Designing a minibinder against nuclear transport factor 2

The binder covers a patch of nuclear transport factor 2 from Agaricomycetes where strands bearing aromatic and other nonpolar side chains meet loops of mixed polar and nonpolar character.

Target sequence: MADEIAKQFVQYYYATFDQNRASLAPLYRPNSALTWEKDQFKGHEAIVEKLTSLPSGVVHQVSTLDAQPSNETVASILVMVTGALVIDDNQPMQFSQTFHLLPDGGSYYIFNDIFRLNLG

Starting binder, a helical protein of 77 residues: MSSSSSEREKIRAARREIRELVRRFESGELSPSLALDFRFFLASPDMKVFLRSPEGRRLKRRALRAFNRALRRYRRR

Predicted complex (target, then binder):
């Protein structure tokens, strides 16, 4: 159940990020936070501005996906992704990303988003 | 005035940026955030225009060599 939601979310998230990342805006809220390597962004406006400032030509390749309920009473989900980030024709770079998804009106939004590059 | 001043400014900025990256990598500086910035920077439209020039191609090769040396050192620590 959490696994099924997380799989659909991650597939949508990276497809949208790679093709039309401005359309990710509805997934973020004023209380959302993004950690992008060492930089921190709070609120959907700052987060979307950061993501849309990145060049095109990004492809995410998911290697592993894990999901767990993050609360016993709230239907929140912790999602961990590892994979490769390919930019243009350059060599892939390994990354990890964690999403903390909170329920809101029958759907989910990103409360926390943590992205790290793994150089080895 | 054969080209726009805005285009010349973008090329000057791109040249300045890649020269700074070369200097940092050659000094042995590397971090995950710097590596990511470098790869996204290479993919930016203004940089791609500059990189089509002979000077841009030379600087790209130098930056990649320096990056790869810095990366190998980073992985061994």
């Amino acid at each position: 159940m959490a696994d099924e939601i997380a799989k659909q979310f991650v597939q949508y998230y990276y497809a949208t990020f790679d093709q039309n990342r401005a359309s990710l805006a509805p997934l973020y809220r004023p209380n959302s936070a993004l950690t992008w390597e060492k930089d921190q962004f709070k609120g959907h406006e700052a987060i979307v501005e950061k993501l849309t400032s990145l060049p095109s030509g990004v492809v995410h390749q998911v290697s592993t996906l894990d999901a767990q309920p993050s609360n016993e009473t709230v239907a929140s989900i912790l999602v961990m992704v590892t994979g490769a980030l390919v930019i243009d024709d350059n060599q892939p770079m390994q990354f990890s990303q964690t999403f903390h998804l909170l329920p809101d009106g029958g759907s989910y939004y990103i409360f926390n988003d943590i992205f790290r590059l793994n150089l080895g | 005035m054969s080209s726009s001043s805005s285009e010349r400014e973008k090329i000057r900025a791109a040249r300045r940026e890649i020269r700074e990256l070369v200097r940092r990598f050659e000094s042995g500086e590397l971090s995950p955030s710097l590596a990511l910035d470098f790869r996204f920077f290479l993919a930016s439209p203004d940089m791609k225009v500059f990189l089509r020039s002979p000077e841009g191609r030379r600087l790209k090769r130098r930056a990649l060599r320096a990056f790869n040396r810095a990366l190998r050192r980073y992985r061994r620590r």

All structures and binding changes described here are computed predictions, not measurements. Each candidate is made from, and compared with, the current lead, which is the best design so far.

1. Binder Y74, on helix 4, rests against target L119. Is Y74S favourable or unfavourable for binding? Prediction: strongly unfavourable. The binder no longer docks reliably, probably because serine is too small and polar to cover the leucine as the ring does. The starting design remains the current lead.

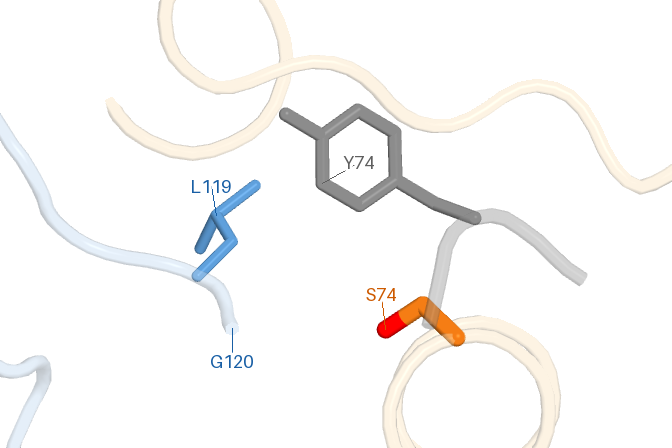
Y74S near target L119 and G120, with the old side chain in gray, the new one in orange and target residues in blue. The close-ups each come from a single predicted structure, whose polar contacts are dashed; the text follows the consensus of the predictions, so the two can differ.

2. Binder P32 and L71 touch target L119, while binder L36 meets target W36, F115 and L117. Binder R39 lies against target M93 and hydrogen-bonds to the Q91 backbone. Is P32E/L36Q/R39F/L71A affinity-enhancing, affinity-reducing or neutral? Prediction: sharply affinity-reducing. No dependable complex emerges. Losing nonpolar contact and a hydrogen bond could explain this, but no single swap can be blamed.

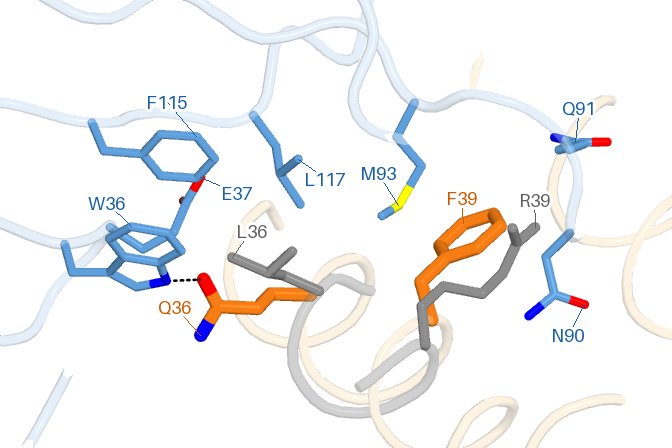
L36Q and R39F near target W36, Q91, M93, F115 and L117.

3. Binder L71, on helix 4, leans on target L119. Does L71Y leave binding intact? Prediction: no, it impairs binding severely. The binder's placement becomes uncertain, perhaps because a rigid, hydroxyl-tipped ring fits poorly where the two leucines meet.

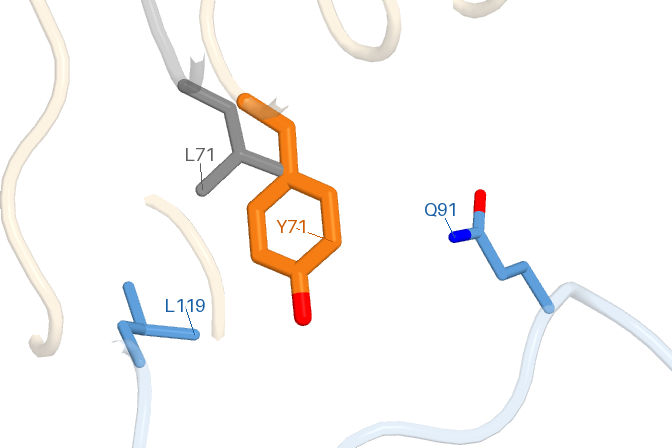
L71Y near target Q91 and L119.

4. Binder F40, on helix 2, sits among target W36, L54, P55, V58 and I87. If the current lead acquires F40M, which way does binding move? Prediction: most likely far downward. The complex is poorly defined. Methionine is also nonpolar, so its flexibility or unbranched shape may be the drawback.

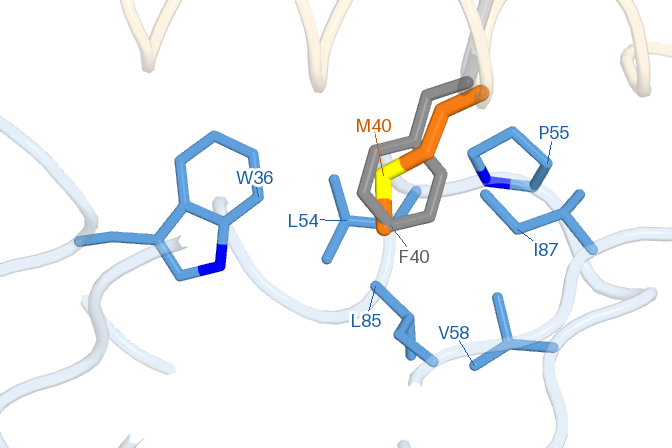
F40M among target W36, L54, P55, V58, L85 and I87.

5. Binder L42, on helix 2, makes no consistent contact with the target. Does L42E compromise binding relative to the current lead? Prediction: yes, badly. Docking becomes unreliable, which the contacts do not explain. A charge here might disturb the binder's own fold.

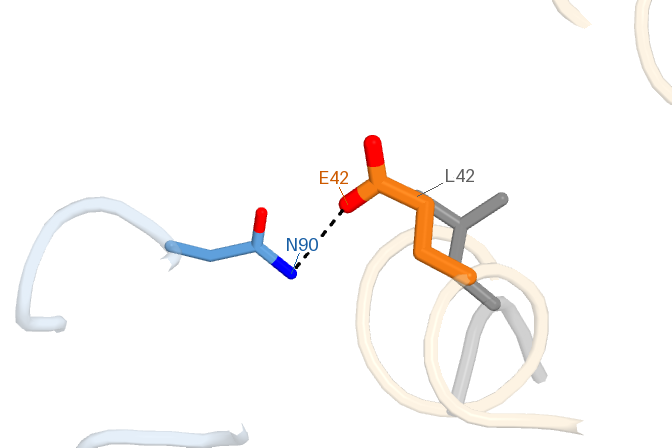
L42E shown with target N90.

6. Binder L36, R39 and F40 together cover a stretch including target W36, I87, M93 and F115, and binder R75 hydrogen-bonds to the backbone of target L119. Is L36V/R39I/F40M/R75E favourable or unfavourable? Prediction: very unfavourable. The binder finds no clear position. F40M is damaging by itself, so the effects of the other swaps remain unknown.

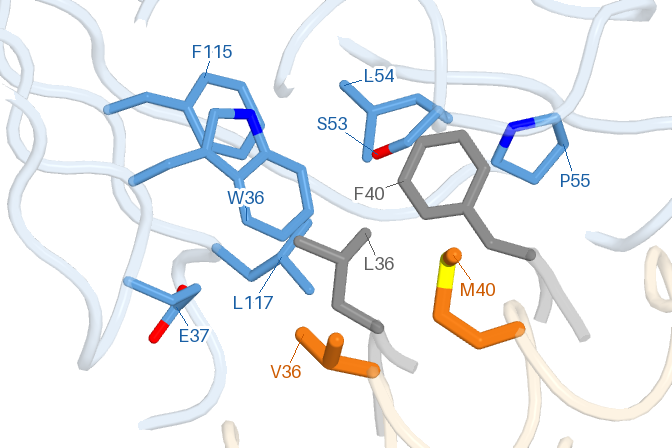
F40M and L36V near target W36, L54, P55, F115 and L117.

7. Binder P32, early in helix 2, touches target L119. Would you class P32V as affinity-enhancing, affinity-reducing or neutral? Prediction: strongly affinity-reducing. No trustworthy arrangement results. Valine keeps the nonpolar character, which suggests that proline's ring shape or backbone restraint matters.

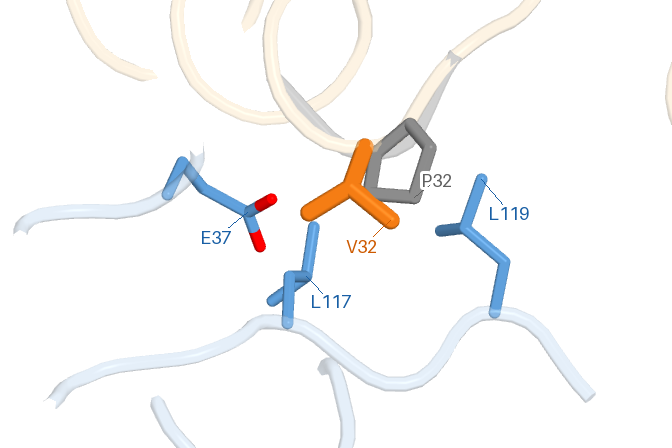
P32V overlaid on the earlier design's pose, with target E37, L117 and L119.

8. Binder A35, on helix 2, also contacts target L119. Does A35V leave binding intact? Prediction: yes, essentially untouched. Valine reaches target L117 as well as L119, but binder L30 and L71 lose touch with L119, and binder L36 trades target W36 for E37. The gains and losses seem to cancel, and the swap is not kept.

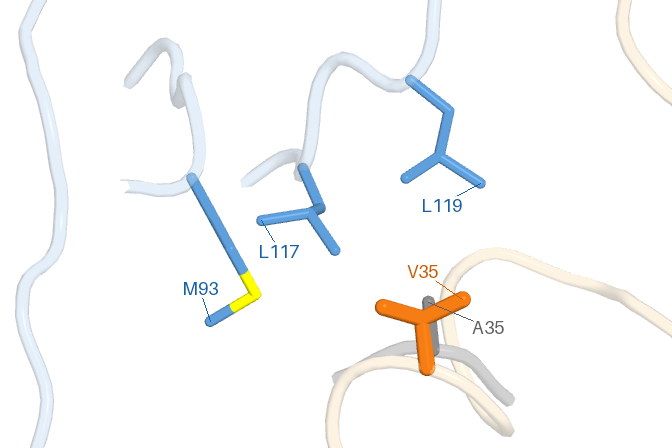
A35V near target M93, L117 and L119.

9. Suppose P32R replaces the binder proline beside target L119. Which way does binding move? Prediction: downward, most likely. The binder's position is again in doubt. Arginine and valine differ greatly, yet both fall short, consistent with a need for proline's compact rigidity.

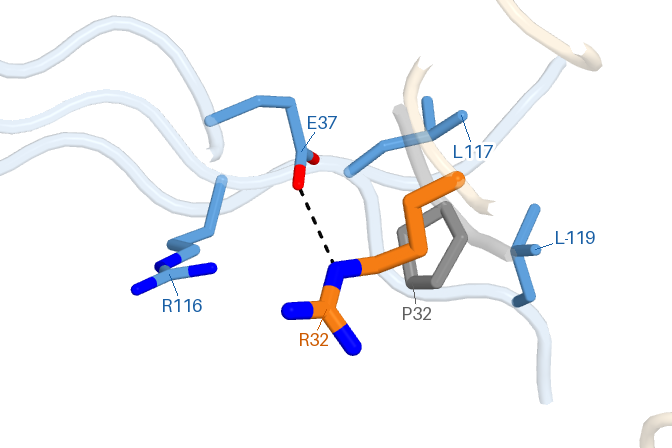
P32R near target E37, R116, L117 and L119.

10. Binder L36 contacts target W36, F115 and L117, and binder L71 contacts target L119. Binder A43 only grazes target P55, S56, I87 and D88, while its loop neighbour S44 has no regular partner. Does L36A/A43Q/S44R/L71M compromise binding? Prediction: yes, heavily. No convincing complex forms. Shrinking L36 may leave a gap over the aromatic rings, though its effect cannot be separated from the rest.

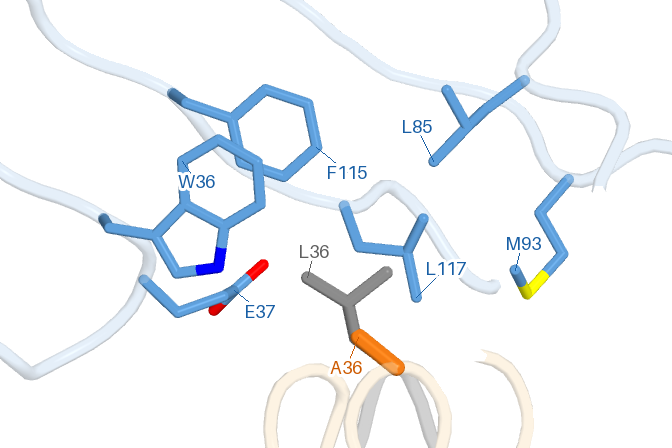
L36A overlaid on the earlier design's pose, with target W36, M93, F115 and L117.

11. The ring of binder F40 spans target W36, L54, P55, V58 and I87. Is F40L favourable or unfavourable for binding? Prediction: favourable. Leucine touches just P55 and I87, and binder L36 loses target L117, so added contact is not the explanation. A compact, branched side chain may settle here more easily than either phenylalanine or methionine. This candidate becomes the current lead.

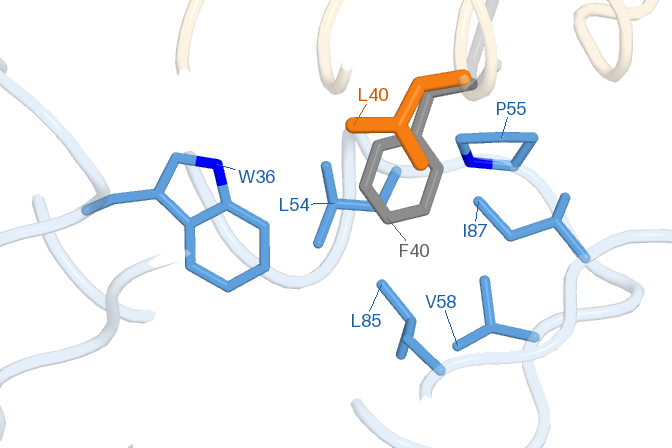
F40L among target W36, L54, P55, V58, L85 and I87.

12. In the current lead, binder Y74 still covers target L119. Is Y74W affinity-enhancing, affinity-reducing or neutral? Prediction: greatly affinity-reducing. The binder cannot be placed with confidence. Alongside the serine result, this suggests that tyrosine's size and shape matter, and that being aromatic is not enough.

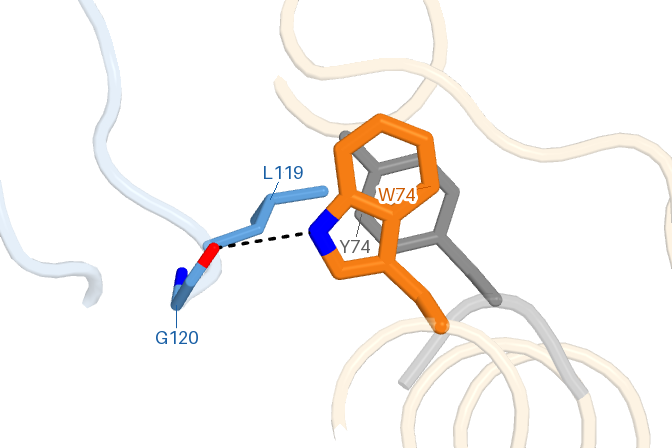
Y74W near target L119 and G120.

13. Binder R39, on helix 2, touches target M93 and hydrogen-bonds to the backbone of target Q91. Does R39Q leave binding intact? Prediction: yes, and it improves it. Glutamine preserves both interactions and also lies against target N90, forming a hydrogen bond with it. An amide can both donate and accept hydrogen bonds, which probably suits this polar loop. The current lead now carries R39Q/F40L.

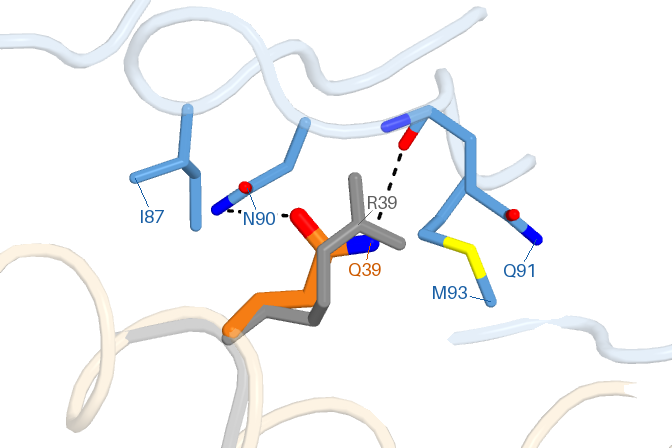
R39Q near target I87, N90, Q91 and M93.

14. Binder Q39 now engages target N90, Q91 and M93. If the current lead takes on Q39S, where does binding go? Prediction: most likely steeply downward. No settled binding mode appears. Serine can hydrogen-bond too, but it probably lacks the reach of glutamine or arginine.

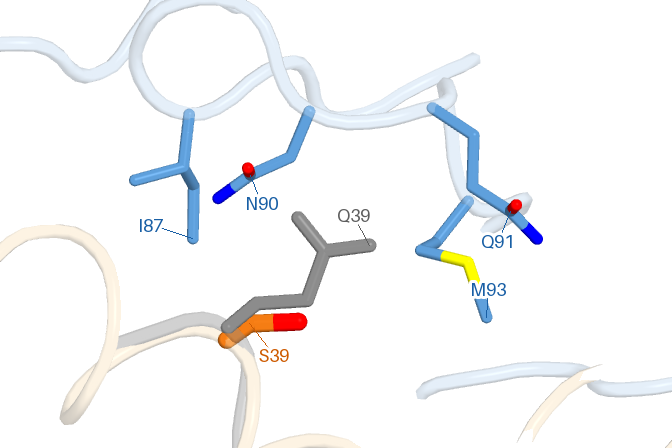
Q39S overlaid on the earlier design's pose, with target I87, N90, Q91 and M93.

15. In the current lead, binder L40 nestles against target L54, P55 and I87. Does L40V compromise binding? Prediction: no, it roughly matches the current lead. Valine retains only P55, while binder Q39 gains a backbone hydrogen bond with target N90 and loses its bond to the Q91 backbone. A smaller branched side chain appears adequate, but it brings no clear gain and leucine stays.

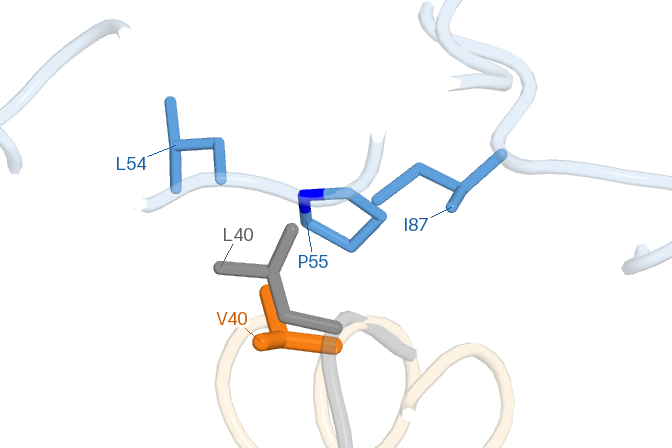
L40V near target L54, P55 and I87.

16. Binder Y74 lays its ring against target L119. Is Y74E favourable or unfavourable? Prediction: highly unfavourable. Glutamate only brushes the leucine, and its charged end is probably a poor replacement for tyrosine's broad, nonpolar face.

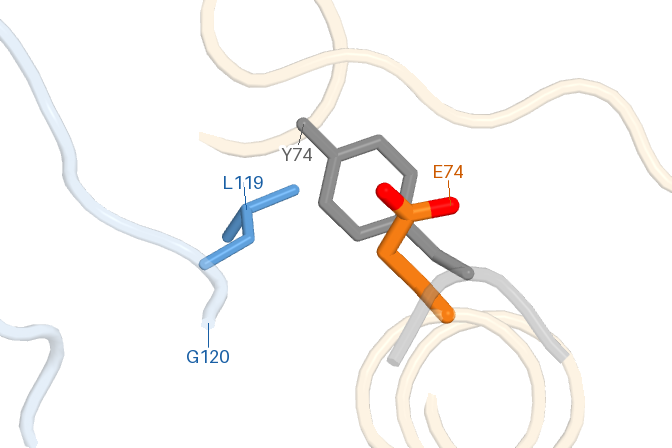
Y74E near target L119 and G120.

17. Binder L30, in a loop, touches target L119. Binder R8, L51 and R73, on helices 1, 3 and 4, have no lasting contact with the target. Is R8A/L30M/L51A/R73A affinity-enhancing, affinity-reducing or neutral? Prediction: affinity-enhancing. M30 keeps the L119 contact, the alanines form no stable contacts with the target, and binder N68 gains a hydrogen bond to target Q91. A small adjustment of the helices might allow that bond, but no individual swap can take the credit. All four are carried forward.

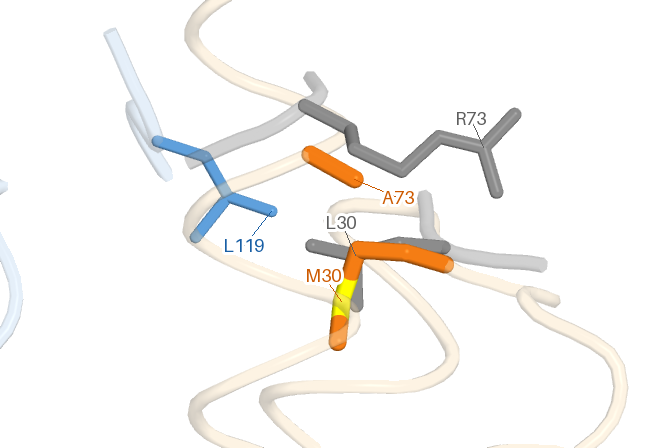
L30M and R73A shown with target L119.

The best design overall is candidate 17, which carries R8A/L30M/R39Q/F40L/L51A/R73A. Its interface is confidently modelled, and it is predicted to bind far better than the starting design.

Final sequence: MSSSSSEAEKIRAARREIRELVRRFESGEMSPSLALDFQLFLASPDMKVFARSPEGRRLKRRALRAFNRALRAYRRR

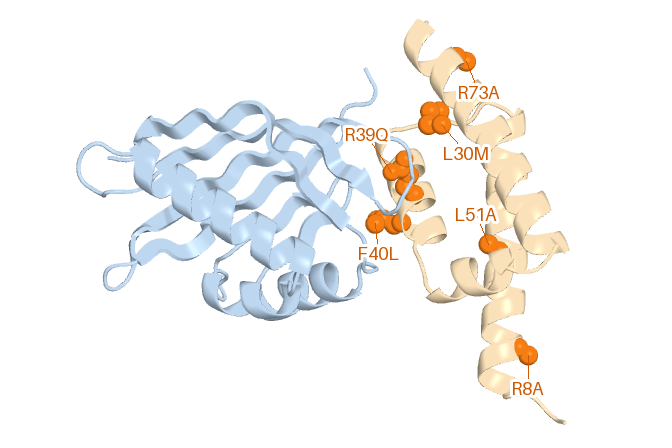
The whole final complex, with the target in pale blue, the binder in pale orange and side chains that differ from the start as orange spheres.

The predictions favour a binder that surrounds target L119 with closely fitting, largely nonpolar side chains. Binder M30, P32, A35, L71 and Y74 provide that enclosure, while R75 hydrogen-bonds to the leucine's backbone. Proline at 32, leucine at 71 and tyrosine at 74 outperform every replacement tried, whereas position 35 accepts alanine or valine.

Further along helix 2, they favour glutamine at 39, reaching target N90, Q91 and M93, and a branched aliphatic residue, leucine or valine, at 40 beside target P55. Binder L36 covers target W36 and F115 and seems worth keeping, although it is never swapped alone. At the edges, binder K48 forms a salt bridge with target D88 and binder N68 hydrogen-bonds to target Q91, though no candidate tests either position.

The predictions disfavour serine at 39, methionine at 40, glutamate at 42, and changes to the fit at 32, 71 and 74, even when the new side chain looks chemically similar to the old one.